Editing a nanobody against a ribonucleotide reductase activating protein

The target is the anaerobic ribonucleoside-triphosphate reductase activating protein from Gammaproteobacteria, or possibly one domain of it: MFNYLTPQVVLQEVPGEVSLLFTITGCALKCEGCHSPEIHDPNYGQPLTEADYIKWLDKYQALISCVVFFGGEWQSDQLIICLSIAKKRGLKTCLYTGKDKLSKPILAQLDYVKYGRWQPKLGGLDKATTNQRFVNVHTGELLNAKFQTH

The binder starts as this nanobody (VHH): QVQLVESGGGLVQPGGSLRLSCAASGFNINDVFMNWVRQPPGKGLEWVSAILPALDLTYYADSVEGRFTIIRDNDKKMVYLQMTSLKTEDTAVYYCARVKEVLRGKLLRGFTPEGQGTQVTVSS

Folding the sequences together gives this model.
């Protein structure tokens, strides 16, 4: 079971959705300029049990349309279970990963994916220079343009 | 035409209280999720609170739960944020916002504040 930080409601990370964000700790990324280096420690945060995950979804079910995970693909069986639970509740699913590809079993559970490592010189999804790609998994459509208005 | 006008911000000491107001026009505040969001100095938008259509169900970010109360007054077409036990980290520009698309299962576009906001500064 992976460790997580207290979930947050987010309005901008998945355009068009009101999302409950689960940040999974233990990412082995080597990102320069990381503002939260503690999330690289797999023991930071608290364990995400299935029971606790269900309680979080129950609390926010009427408000949210989507569940988004920052990380967790390195524990794919647990990630797949969590995504499947959200899908069965009629919620959209999204993963933010530093990788450039994901396995087919993980992709089968996702509506959206953000690919690509944080690179400070290239900026995030709101910059035309970014290496990151936000994709609709079902259509293959690149959705980066939705982050670049405003 | 939709308008949201925020007011009631100001300078307050830690531990103090403020009540923010949001005057809404051009739509029925009972038909949409009404939200407060904030932008701390040099940071992006952070969701604070929501009040749902019907039933007056309310939701709060963990960082403000127990200190802030969202209130809807349908007769005055107002949404309020009652803030107590204010901390320096609550310093931000506060915006009220609607999430219309939840009634239809989709947001219209990415989320963008519609008003100019009201500044809250918590400082000794």

Residues are numbered sequentially along each chain, not by an antibody scheme. The site centers on the target's hydrophobic V9, L11, Y60, A62 and L63, which the binder covers with F33, W47, L52, Y59 and F111. Binder L107 rests on target G16, E17 and V18, while binder E65 forms a salt bridge with target K59.

Nothing here is measured in a lab: every structure is predicted, and every effect is judged by computation. Each mutant is compared with its parent, the best design so far.

1. What does F33M, a swap from ring to flexible chain in the binder's CDR1, do? It is predicted to be neutral. Methionine keeps the contact with target L63 and also reaches V18 as the pose shifts, so a ring seems dispensable here. The parent stays.

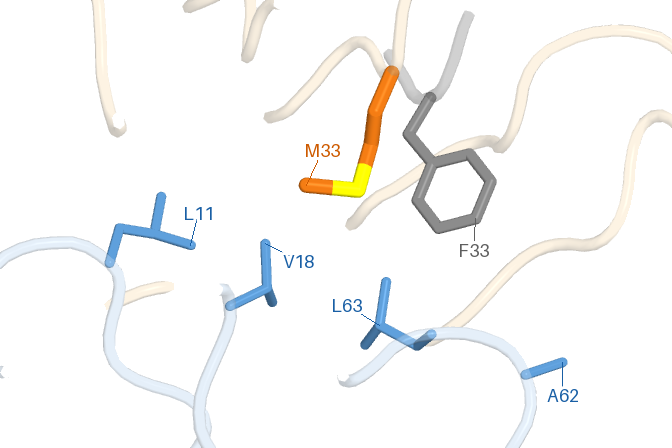
F33M, with the old side chain gray, the new one orange, and target L11, V18, A62 and L63 blue. Each close-up shows one of several predicted models, with close polar atoms joined by dashes; the text follows the consensus of the predictions, so the two can differ.

2. How does the binder fare with Y59V, just past CDR2, plus G110E and F111I in CDR3? Predicted affinity decreases. The parent's Y59 lies against target Y60 and L63, and its F111 against L11. Losing both rings may cost packing, but the mutant cannot be placed reliably and no edit is isolated.

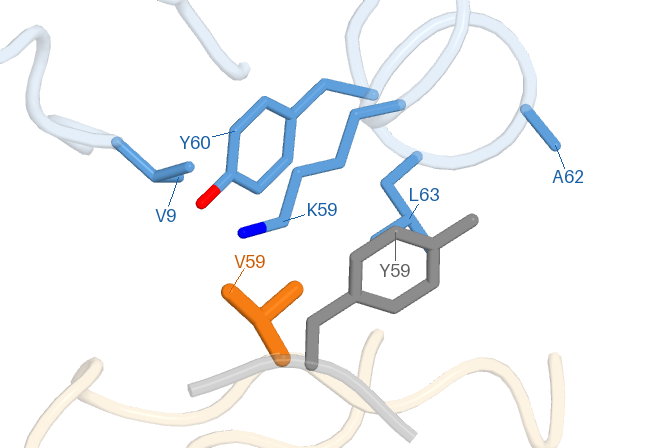
Y59V beside target V9, K59, Y60, A62 and L63.

3. What about Y59E alone? It is expected to hurt, and the binding pose becomes uncertain. A charged carboxylate is probably a poor substitute for a ring lying against target Y60 and L63.

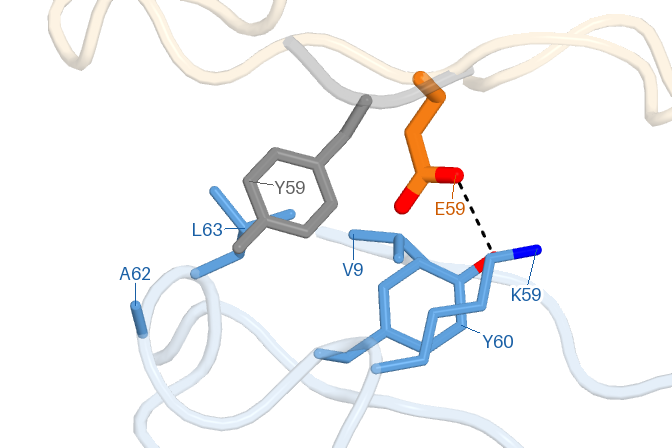
Y59E with target K59, Y60, A62 and L63.

4. Does a hydrophobic replacement, Y59L, behave differently? This too is a poorer predicted binder, with no dependable pose. Hydrophobicity alone seems insufficient, and target Y60 and L63 may prefer a broad, flat partner.

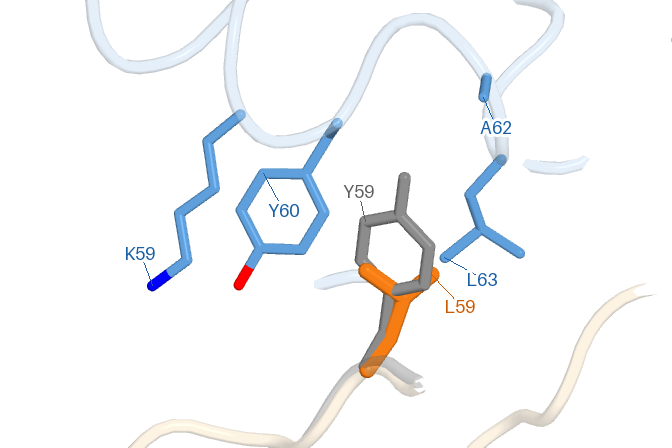
Y59L laid onto the parent's pose, near target Y60 and L63.

5. What follows from combining Y59D, L107Y and G110R? The set is expected to reduce affinity. It removes the ring beside target Y60 and L63, enlarges the residue on target G16, E17 and V18, and adds charge where glycine has no stable contact. Without a trustworthy pose or separate tests, the cause stays open.

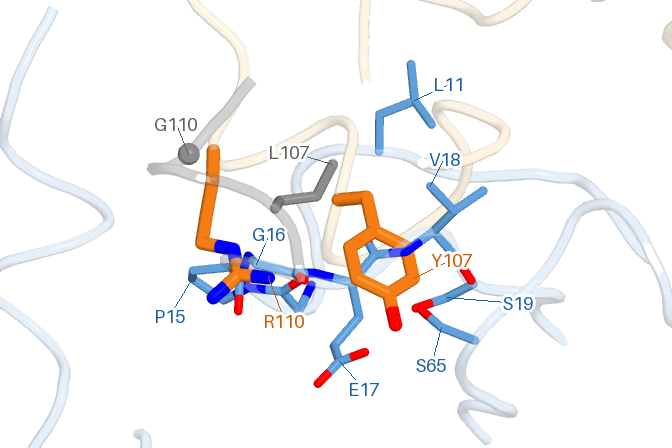
L107Y and G110R on the parent's pose, with target L11, G16, E17 and V18.

6. Do F33T, Y59P and R109N help or hurt? Together they are expected to hurt, leaving the pose unresolved. Two aromatic side chains that meet target L63 disappear at once, while the replaced R109 only grazes target G16.

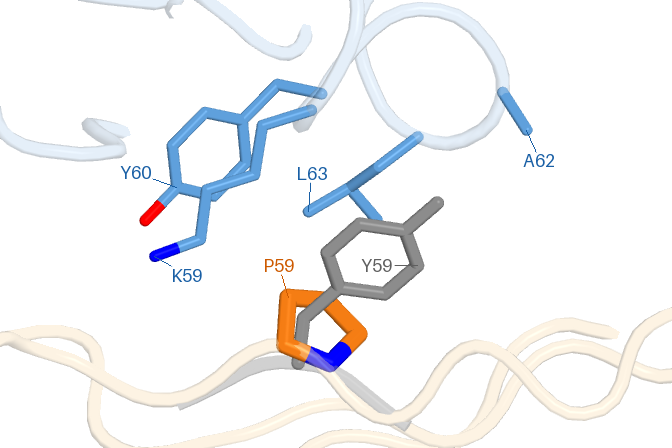
Y59P overlaid on the parent's pose, beside target K59, Y60, A62 and L63.

7. And Y59P by itself? It is predicted to be deleterious, so this edit suffices for a loss. No clear pose emerges. Proline lacks the aromatic face that meets target Y60 and L63, and it may also distort the binder's strand.

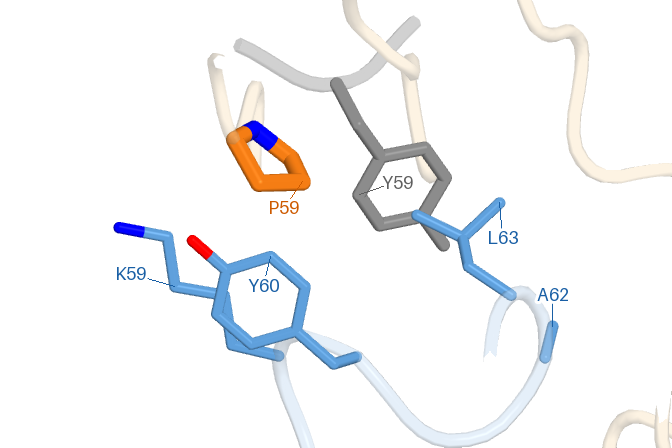
Y59P near target K59, Y60, A62 and L63.

8. What happens with F111H, a smaller, more polar ring in CDR3? Predicted affinity is about unchanged. The pose shifts, and both this position and binder W47 lose contact with target L11. In possible compensation, binder Y60 gains a backbone hydrogen bond with the target's own Y60, and binder D62 meets target W56. The edit is not kept.

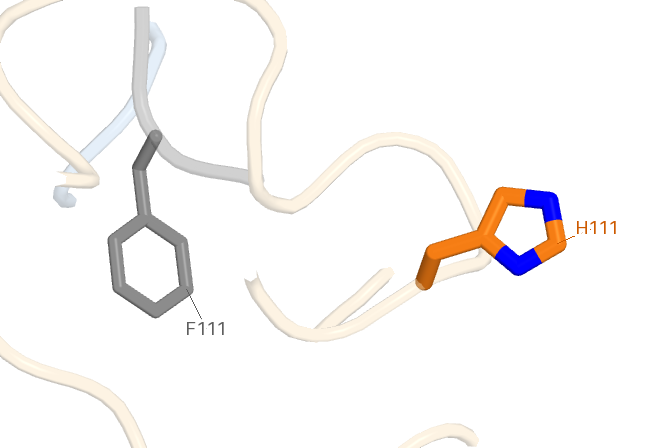
F111H, with the parent laid onto the new pose and no target residue close enough to draw.

9. How do A50I, R109L and T112D work together? They give a poorer predicted binder whose placement is uncertain. In the parent, A50 brushes target L63, R109 brushes G16, and T112 has no lasting contact. Isoleucine might crowd L63, but the two charge changes could matter as well.

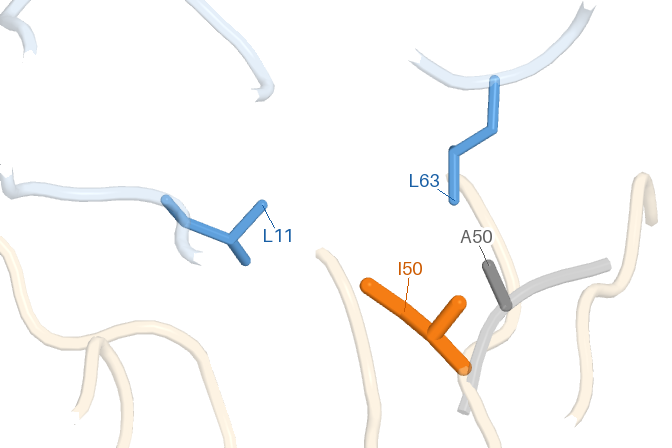
A50I with target L11 and L63.

10. Does L52V, which trims one carbon from a CDR2 side chain, matter? It is expected to reduce affinity. Leucine touches target A62, and the shorter valine may not reach it, though the mutant's pose is too doubtful to tell.

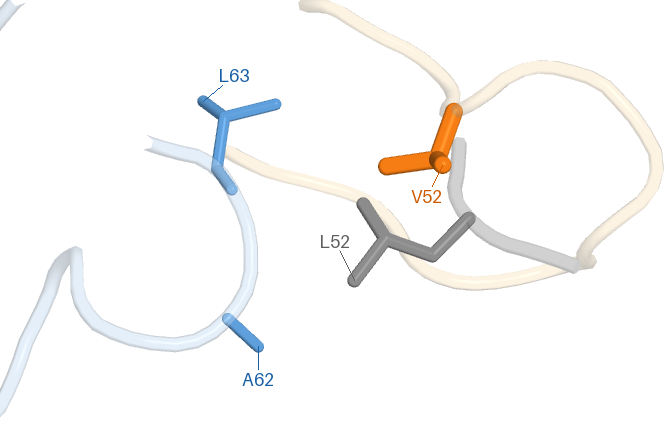
L52V with target A62 and L63.

11. What is the effect of F33Y, L52M and G110R? Predicted affinity decreases. The first two edits look conservative, but they alter the residues lying on target L63 and A62, while the third replaces a glycine that has no regular partner. No convincing pose shows which matters.

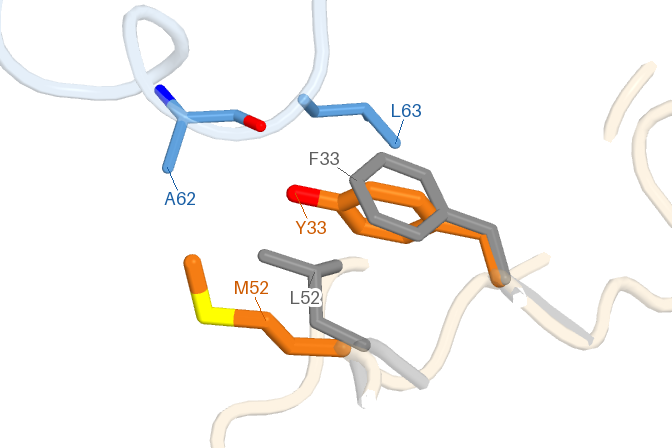
F33Y and L52M on the parent's pose, beside target A62 and L63.

12. What if CDR3 takes R109K, F111W and T112K? The combination is predicted to be deleterious, and the pose is unsettled. Of the original residues, only F111 makes a firm contact, with target L11. Tryptophan may be too bulky there, although it is not tested alone.

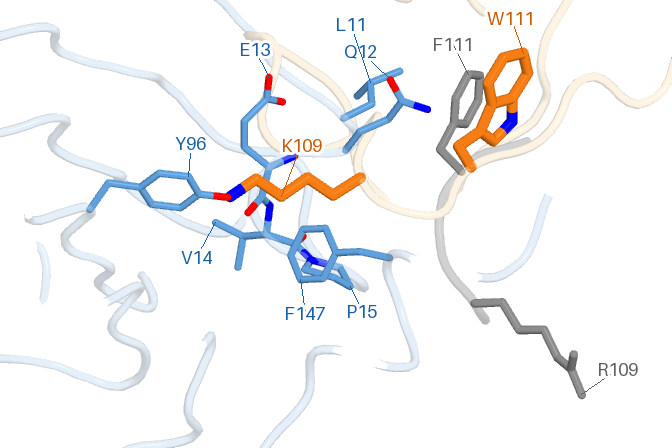
R109K and F111W on the parent's pose, near target L11, Q12, P15 and F147.

13. How do F33T, Y59W and V102G compare with the parent? Predicted affinity increases, and all three edits carry forward. In a shifted pose, W59 keeps tyrosine's contacts with target Y60 and L63, adds A62, and hydrogen-bonds to the backbone of target K59. Binder T33 now only skims L63, and position 102 has no stable contact before or after. Tryptophan's larger ring and NH donor offer a plausible explanation, consistent with the losses from nonaromatic replacements, but the credit belongs to the set.

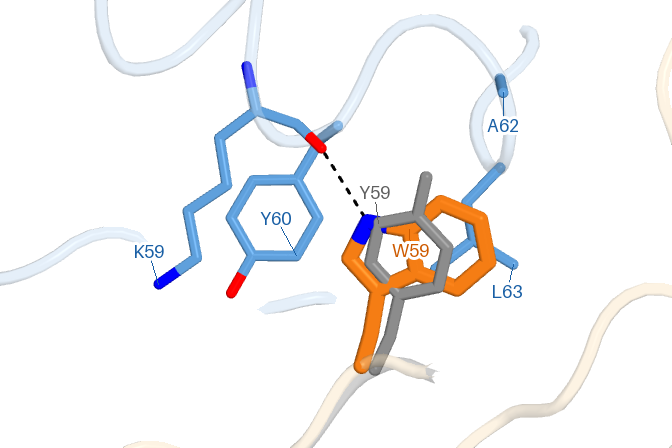
Y59W with target K59, Y60, A62 and L63.

14. On this new parent, what do L52W, V99P and R104A do? They are expected to hurt greatly, and no reliable pose remains. The parent's L52 rests on target A62 and its V99 on V18, while R104 lightly touches target Q61, L63, I64 and L91. Crowding, a constrained CDR3 backbone and the loss of arginine's reach could each contribute.

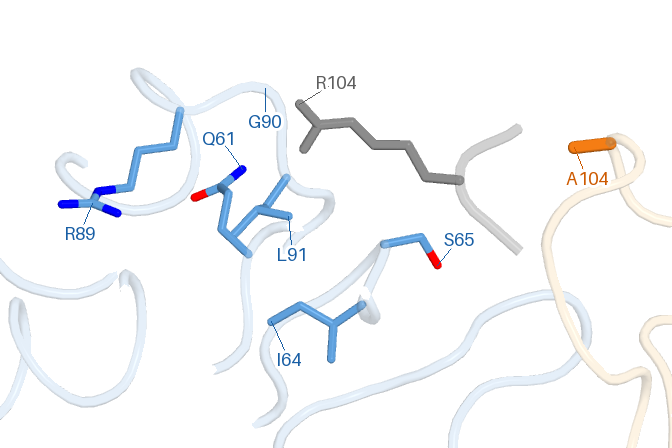
R104A laid onto the parent's pose, near target Q61, I64 and L91.

15. What does an acidic residue in CDR3, L107D, bring? The mutant is a poorer predicted binder. In this parent L107 no longer holds a steady target contact, and aspartate makes none either. The pose shifts and binder V99 loses target V18, which suggests an indirect effect through the loop.

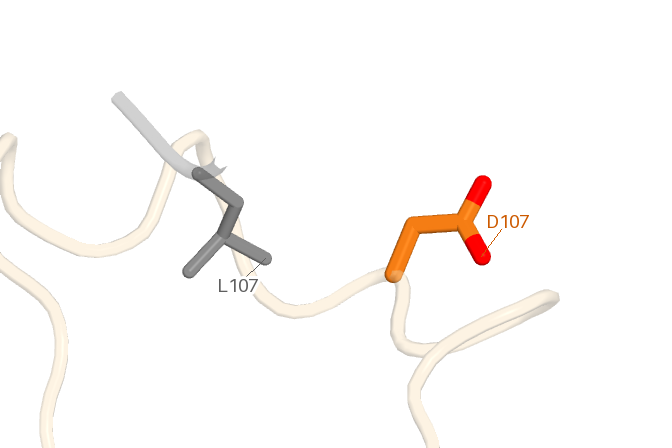
L107D, with the parent laid onto the new pose and no target residue within drawing range.

16. Is the answer different for L107V, which stays hydrophobic? Predicted affinity decreases sharply, and the binder cannot be placed with confidence. Since leucine has no persistent target contact here, contacts do not explain the loss. Its shape may support the loop in a way neither valine nor aspartate can.

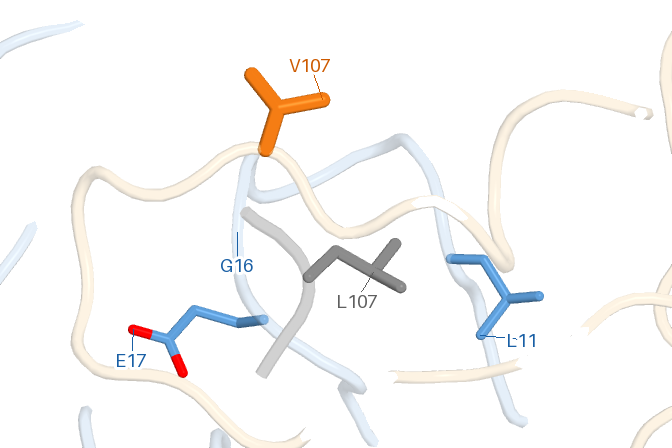
L107V on the parent's pose, with target L11, G16 and E17.

17. What comes of removing a CDR3 side chain with R109G? The edit is expected to help, and it joins the parent. Arginine only grazes target G16, and glycine has no consistent contact in this mutant. Greater backbone freedom is a possible reason, but the contacts give no direct answer.

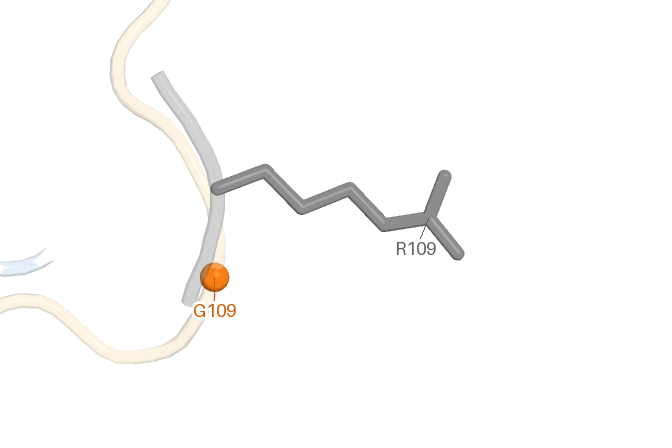
R109G, with no target residue near enough to show.

18. And adding a side chain next door, with G110R? This is expected to enhance affinity, and it is kept. Where glycine has no steady partner, arginine lies against target Q12 and F147, and binder F111 gains a backbone hydrogen bond to Q12. The benefit seems to come from reach and packing, as no salt bridge appears for R110. The same edit is present in the poorer mutants 5 and 11, where companion edits or the different parent may account for the contrast.

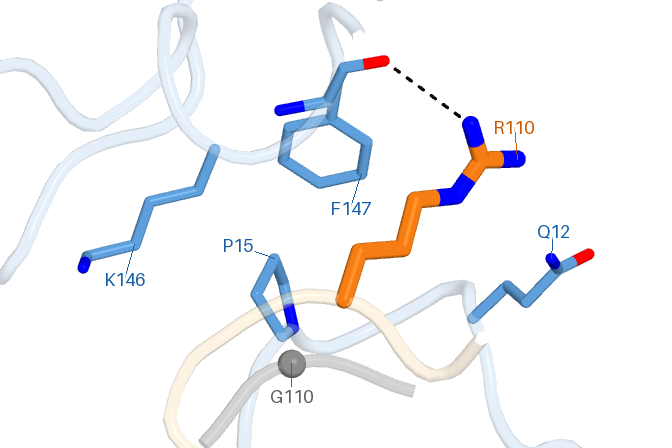
G110R with target Q12, P15, K146 and F147.

The best design carries F33T, Y59W, V102G, R109G and G110R. It is a far better predicted binder than the start, with a moderately confident modelled interface.

Its sequence is: QVQLVESGGGLVQPGGSLRLSCAASGFNINDVTMNWVRQPPGKGLEWVSAILPALDLTWYADSVEGRFTIIRDNDKKMVYLQMTSLKTEDTAVYYCARVKEGLRGKLLGRFTPEGQGTQVTVSS

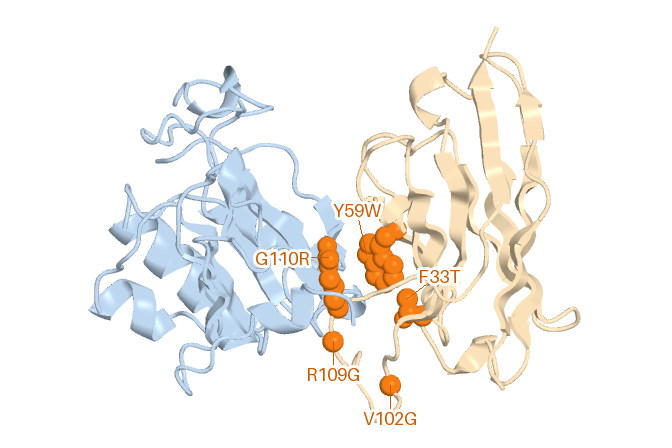
The final complex, with the target pale blue, the binder pale orange, and side chains that differ from the start as orange spheres.

What does this target want from a binder? The predictions favor a large aromatic residue at binder position 59, where tryptophan covers the target's helical Y60, A62 and L63 and bonds to the backbone of K59. Binder W47, A50, V99 and F111 extend the nonpolar cover across target V9, L11, V18 and L63. Around this core, binder L45 meets target Q12 and binder D62 meets T6, while binder E65 and K106 form salt bridges with target K59 and E17, respectively. These four binder positions, like W47, are untested by edits.

In CDR3, the predictions favor glycine at 109, which shares a backbone hydrogen bond with target G16 in the final model, and a long arginine at 110 reaching target Q12 and F147. They argue against aliphatic, acidic or proline replacements at binder position 59 and against shortening L52. They also disfavor trading L107 for valine or aspartate, even when that leucine makes no steady contact with the target.